Fitting a nanobody to a DUF86 domain-containing protein

How do you grip a helical surface where acidic and basic side chains lie among greasy ones? Covering nonpolar groups is favorable, but covering a charge costs energy unless a partner replaces the lost water. A nanobody faces that problem on this bacterial DUF86 domain-containing protein. All the structures and binding verdicts here come from computation, not experiment.

Target: MSENRLPDYLDHIQQAATDVRSFVEGMAKDDFLADKRTQQAVIMSLIVIGEAATKVMDGYVEFTQAHADVPWRSMRNMRNRMAHGYFDINLDVVWETVQEWLPALLQQLPAVRQDADDEDRNDNCERGISDDC

Starting nanobody: QVQLVESGGGLVQPGGSLRLSCVASGFTVSEYFMNWFRQAPGKEREFVAGVLSGGRTTYYADSVKGRFTVSRDDAKNTVYLQMNSLKPEDTGVYYCKRLDPENQKKLWGQGTQVTVSS

Numbering runs sequentially along each chain, without an antibody scheme. Each step alters the working design, meaning the best binder so far.

Q: The binder's Glu102, in CDR3, touches and hydrogen-bonds to target Asn77. Is binding predicted to be better with E102S?

A: No, about the same, so glutamate stays. Serine still touches Asn77, without the hydrogen bond. Other gains and losses may cancel: binder Glu31 pairs with target Arg73, for instance, while the binder's hydrogen bonds to target Glu100 and Gln108 go.

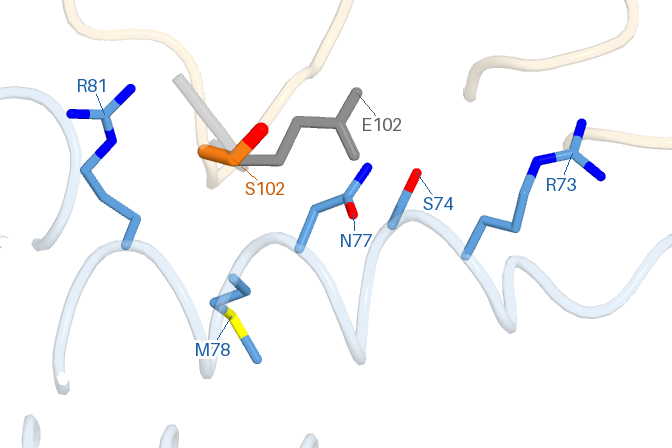
E102S near target Arg73, Ser74 and Asn77, with the old side chain gray, the new one orange and target residues blue. Each close-up shows one of several predicted models, with close polar atoms joined by dashes; the text goes by what most predictions agree on, which may be fewer bonds.

Q: Binder Pro101, also in CDR3, rests on target Thr97 and Trp101. Does P101V compromise predicted binding?

A: No, it is an improvement, and we keep it. Valine touches the same residues, so the contacts alone do not explain the gain. Removing proline's ring may let the loop settle more comfortably.

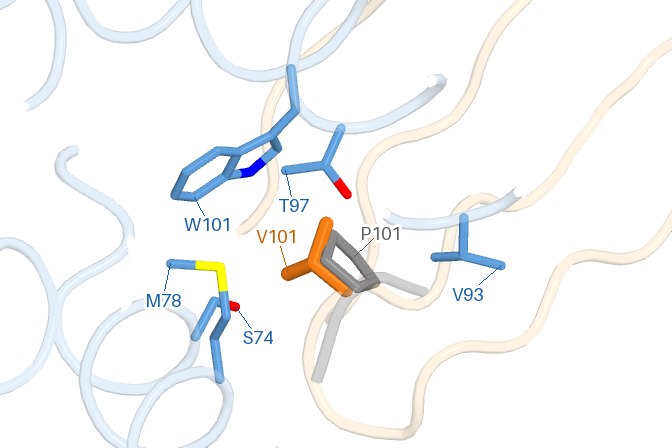
P101V beside target Met78, Thr97 and Trp101.

Q: In CDR1, binder Asn35 hydrogen-bonds to target Glu100. Does N35Y make a weaker binder in the model?

A: Yes, weaker, and asparagine stays. Tyrosine lies against Glu100 without that bond, and CDR2 loses its hydrogen bonds to target Gln107 and Gln108. The large ring probably nudges the binder out of position.

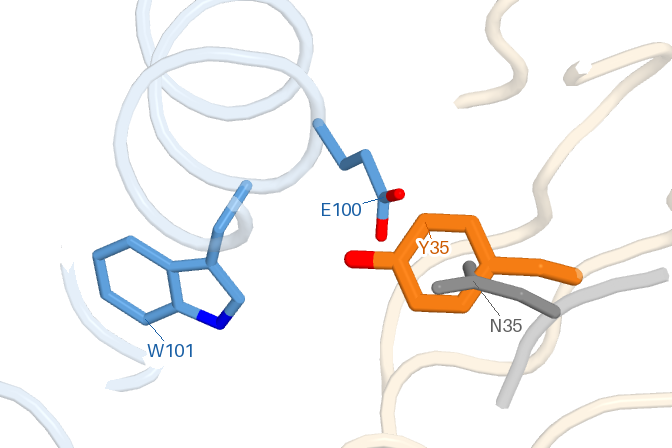
N35Y beside target Glu100 and Trp101.

Q: Binder Leu52, in CDR2, sits against target Ala104. Does L52M retain, exceed or fall short of the working design's predicted binding?

A: It exceeds it and is carried forward. Methionine keeps Ala104 and also reaches target Pro71, Trp101 and Leu105. Its long, flexible chain seems to fit this nonpolar patch better than branched leucine. Elsewhere, binder Glu102 gains a salt bridge to target Arg73.

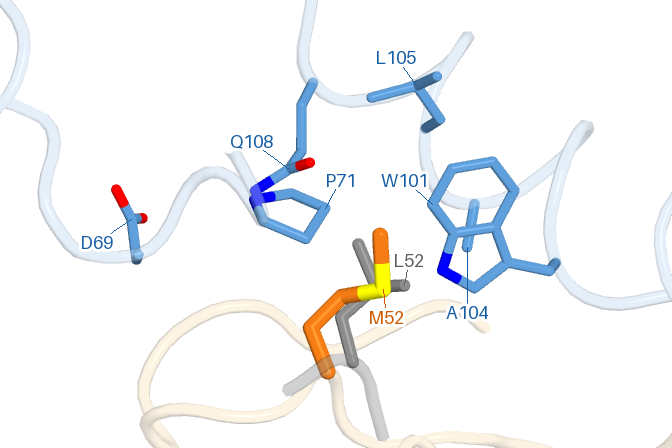
L52M among target Pro71, Trp101, Ala104 and Leu105.

Q: Next door, binder Ser53 only grazes target Asp69 and Pro71. Would we expect S53G to bind better or worse?

A: Neither; the prediction is about the same, and serine stays. Glycine just brushes Asp69, which suggests this side chain contributes little. Binder Glu102 loses its bridge to target Arg73 at no evident cost.

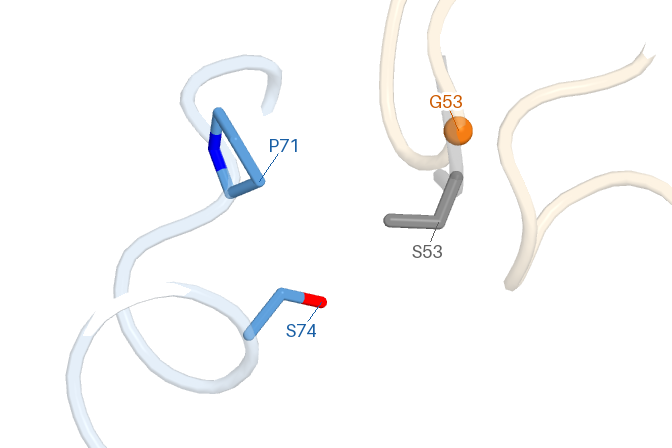
S53G near target Pro71 and Ser74.

Q: Binder Leu99, in CDR3, lies against target Glu96. Does the model favor binding with L99I?

A: No, it is far worse, and leucine stays. The variant cannot be placed reliably on the target, so there are no new contacts to read. Isoleucine branches closer to the backbone, which may crowd the loop.

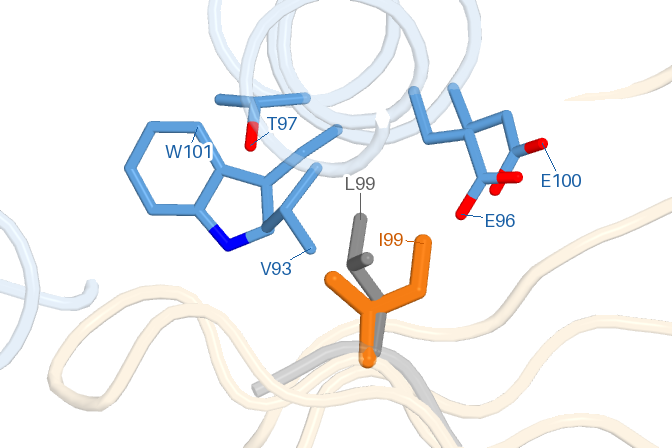
L99I near target Glu96, Thr97 and Glu100.

Q: Binder Glu102 now pairs with target Arg73 and hydrogen-bonds to Ser74 and Asn77. Does E102L compromise computed binding?

A: Yes, severely, and we discard it. No trustworthy arrangement of the complex emerges. Leucine can neither pair charges nor form side-chain hydrogen bonds, so it probably suits this polar spot poorly.

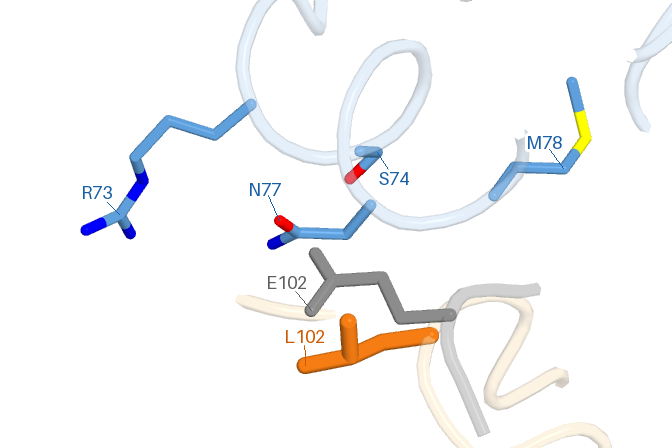
E102L near target Arg73, Ser74 and Asn77.

Q: Take the same glutamate, with the same partners, and reverse its charge. Does E102R weaken predicted binding?

A: Yes, greatly, so glutamate remains. Again the binder's placement is uncertain. A long positive side chain may be unwelcome near target Arg73 and Arg81, whereas small, neutral serine was tolerated in the starting design.

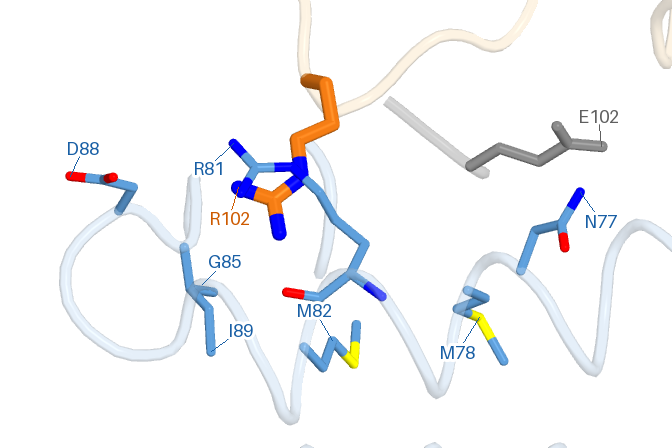
E102R laid onto the earlier design's pose, near target Asn77, Met78, Arg81 and Met82.

Q: Binder Lys106, in CDR3, forms a salt bridge with target Glu96 but also lies near target Lys29. Does K106S match, exceed or fall short of the working design in predicted binding?

A: It exceeds it by a wide margin, and we adopt it. Serine hydrogen-bonds to Glu96, probably satisfying the acid without repelling Lys29. The loop gains elsewhere too: binder Val101 reaches target Met78, while binder Asn103 and Gln104 hydrogen-bond to target Arg81 and Thr97, respectively. A salt bridge has to be judged with its neighbors.

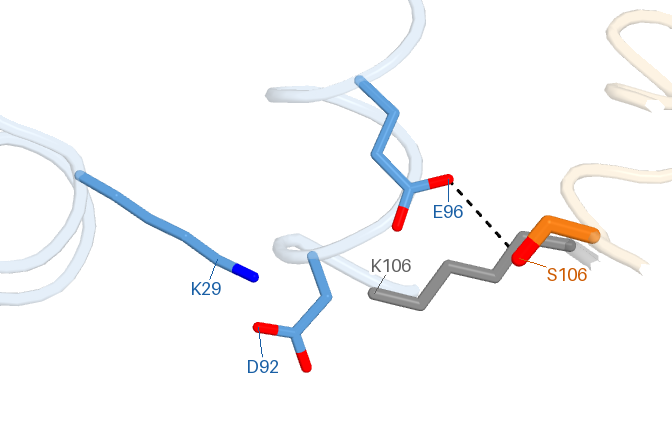
K106S near target Lys29, Asp92 and Glu96.

Q: Binder Val101 nestles against target Met78 and Trp101. Should V101I bind better or worse in the model?

A: About the same, so valine stays. Isoleucine adds contact with target Ser74, and binder Arg56 pairs with target Asp69, but the binder's hydrogen bonds to Ser74 and Arg81 disappear. There seems to be room for the extra carbon, with no net reward.

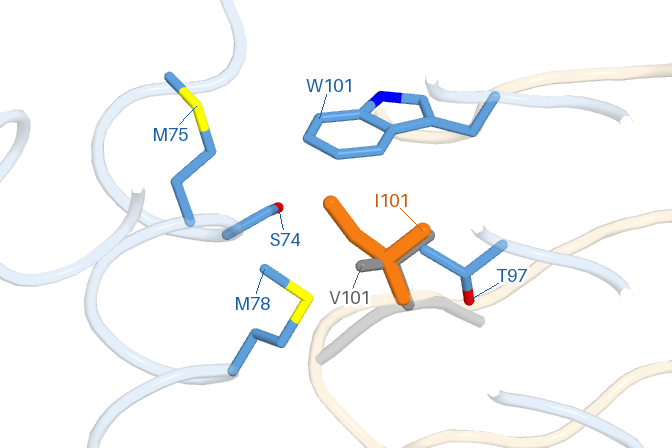
V101I among target Ser74, Met78 and Trp101.

Q: Binder Asn103, in CDR3, hydrogen-bonds to target Arg81. Does N103L improve predicted binding?

A: No, it is worse, and we drop it. Leucine hardly meets Arg81, and its hydrocarbon chain is probably a poor neighbor for that charge.

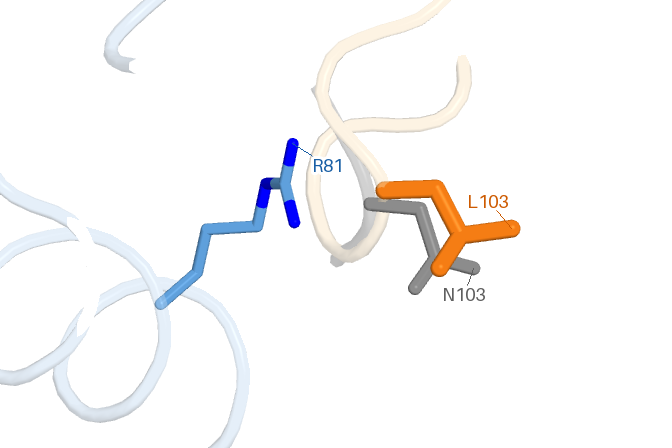
N103L beside target Arg81.

Q: With Ser106 in place, binder Glu102 still engages target Arg73, Ser74 and Asn77. Does E102L compromise expected binding in this setting?

A: Yes, badly, and glutamate stays. This time contacts can be read: leucine only leans on Asn77, and the loop also loses its hydrogen bonds to target Arg81 and Thr97. A greasy residue here apparently unsettles its neighbors.

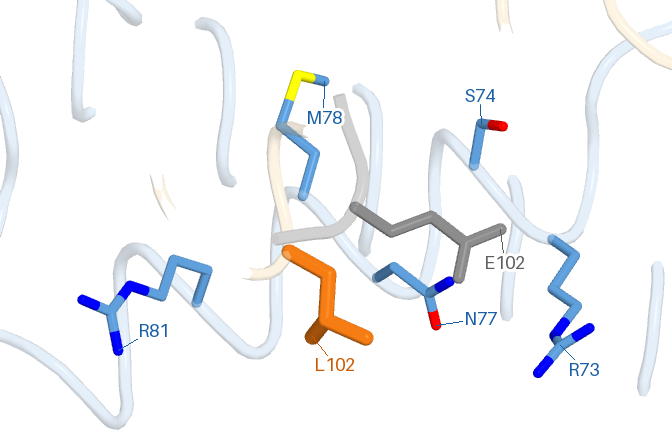
E102L among target Arg73, Ser74, Asn77 and Arg81.

Q: Return to binder Asn103 and its hydrogen bond to target Arg81. Is N103Y a weaker binder by prediction?

A: Yes, much weaker, even though binder Arg56 gains a bridge to target Asp69. Tyrosine makes only glancing contact with Arg81. Together with leucine, it suggests a preference for a compact polar residue, and we keep asparagine.

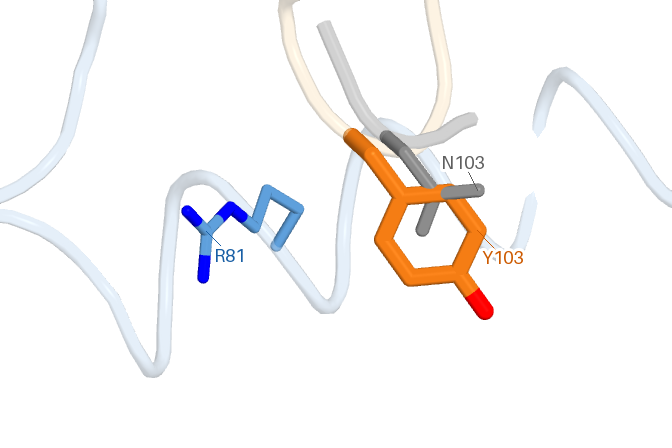
N103Y beside target Arg81.

Q: In CDR2, binder Arg56 has no consistent target contact, while Tyr59 lies on target Pro103 and Ala104. Do R56H and Y59T together retain, exceed or fall short of the working design's computed binding?

A: They exceed it, and both are kept. Histidine has no lasting partner either, threonine touches only Ala104, and binder Asn103 loses its bond to target Arg81. These contacts do not explain the gain, and neither swap can be credited alone. That bond, then, is unlikely to be asparagine's whole value.

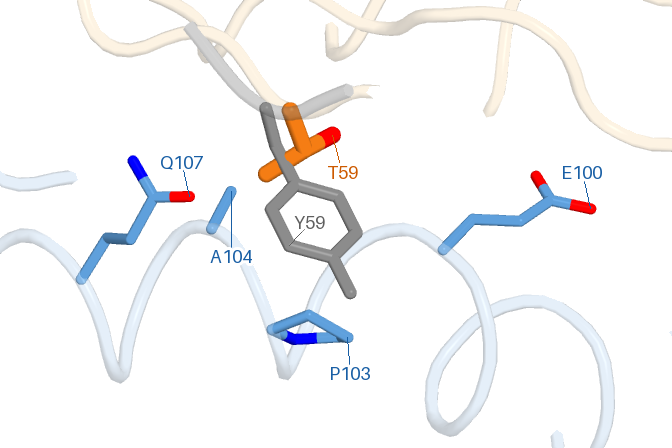
Y59T near target Glu100, Pro103, Ala104 and Gln107.

Q: Binder Lys105, in CDR3, just skims target Val93. Would K105L be predicted to bind better or worse?

A: Neither, and lysine stays. Leucine is equally remote from Val93, so it probably has little surface to bury.

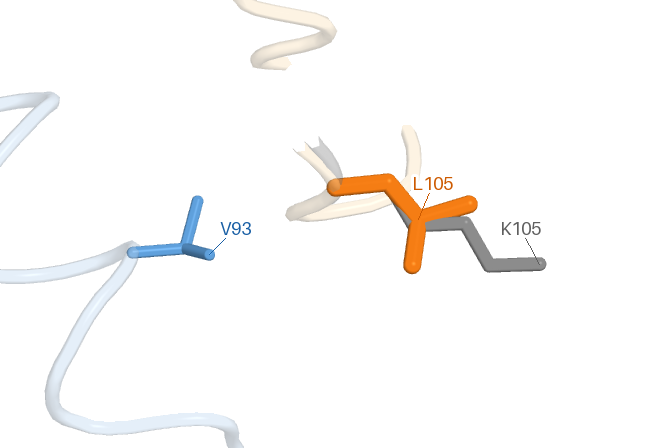
K105L near target Val93.

The best design overall carries L52M, R56H, Y59T, P101V and K106S. It is predicted to bind far better than the start, with a confidently modelled interface.

Final nanobody: QVQLVESGGGLVQPGGSLRLSCVASGFTVSEYFMNWFRQAPGKEREFVAGVMSGGHTTTYADSVKGRFTVSRDDAKNTVYLQMNSLKPEDTGVYYCKRLDVENQKSLWGQGTQVTVSS

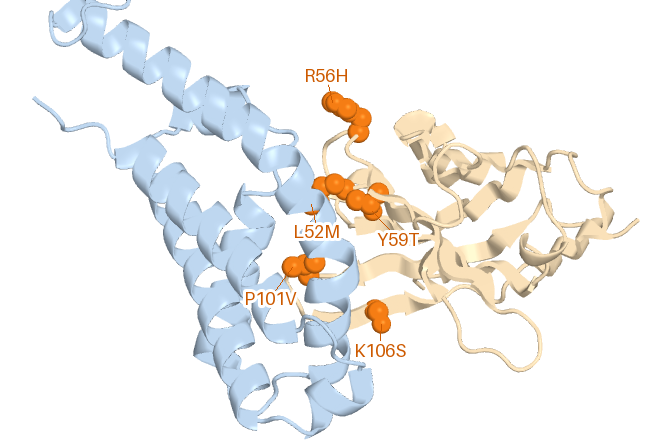
The final complex, with the target pale blue, the binder pale orange and side chains that differ from the start as orange spheres.

So what does this target want? The predictions favor well-fitted nonpolar side chains around its Trp101: binder Phe33, a flexible methionine at 52 that also reaches target Pro71, Ala104 and Leu105, and valine or isoleucine at 101 against target Met78.

They favor polar partners around that core. Binder Lys97 pairs with target Glu96 and Glu100, with binder Asn35 bonding to Glu100 and a small, neutral Ser106 to Glu96. Binder Leu99 and framework Phe37 lie against these acids. Binder Glu102 meets target Arg73, Ser74 and Asn77; binder Gln104 bonds to target Thr97 and the backbone of Val94; and binder Thr57 and Thr58 hold target Gln108 and Gln107. His56 and Thr59 in the binder are supported only as a pair.

On the binder, the predictions argue against tyrosine at 35, isoleucine at 99, proline at 101, leucine or arginine at 102, leucine or tyrosine at 103, and lysine at 106 near the target's Lys29.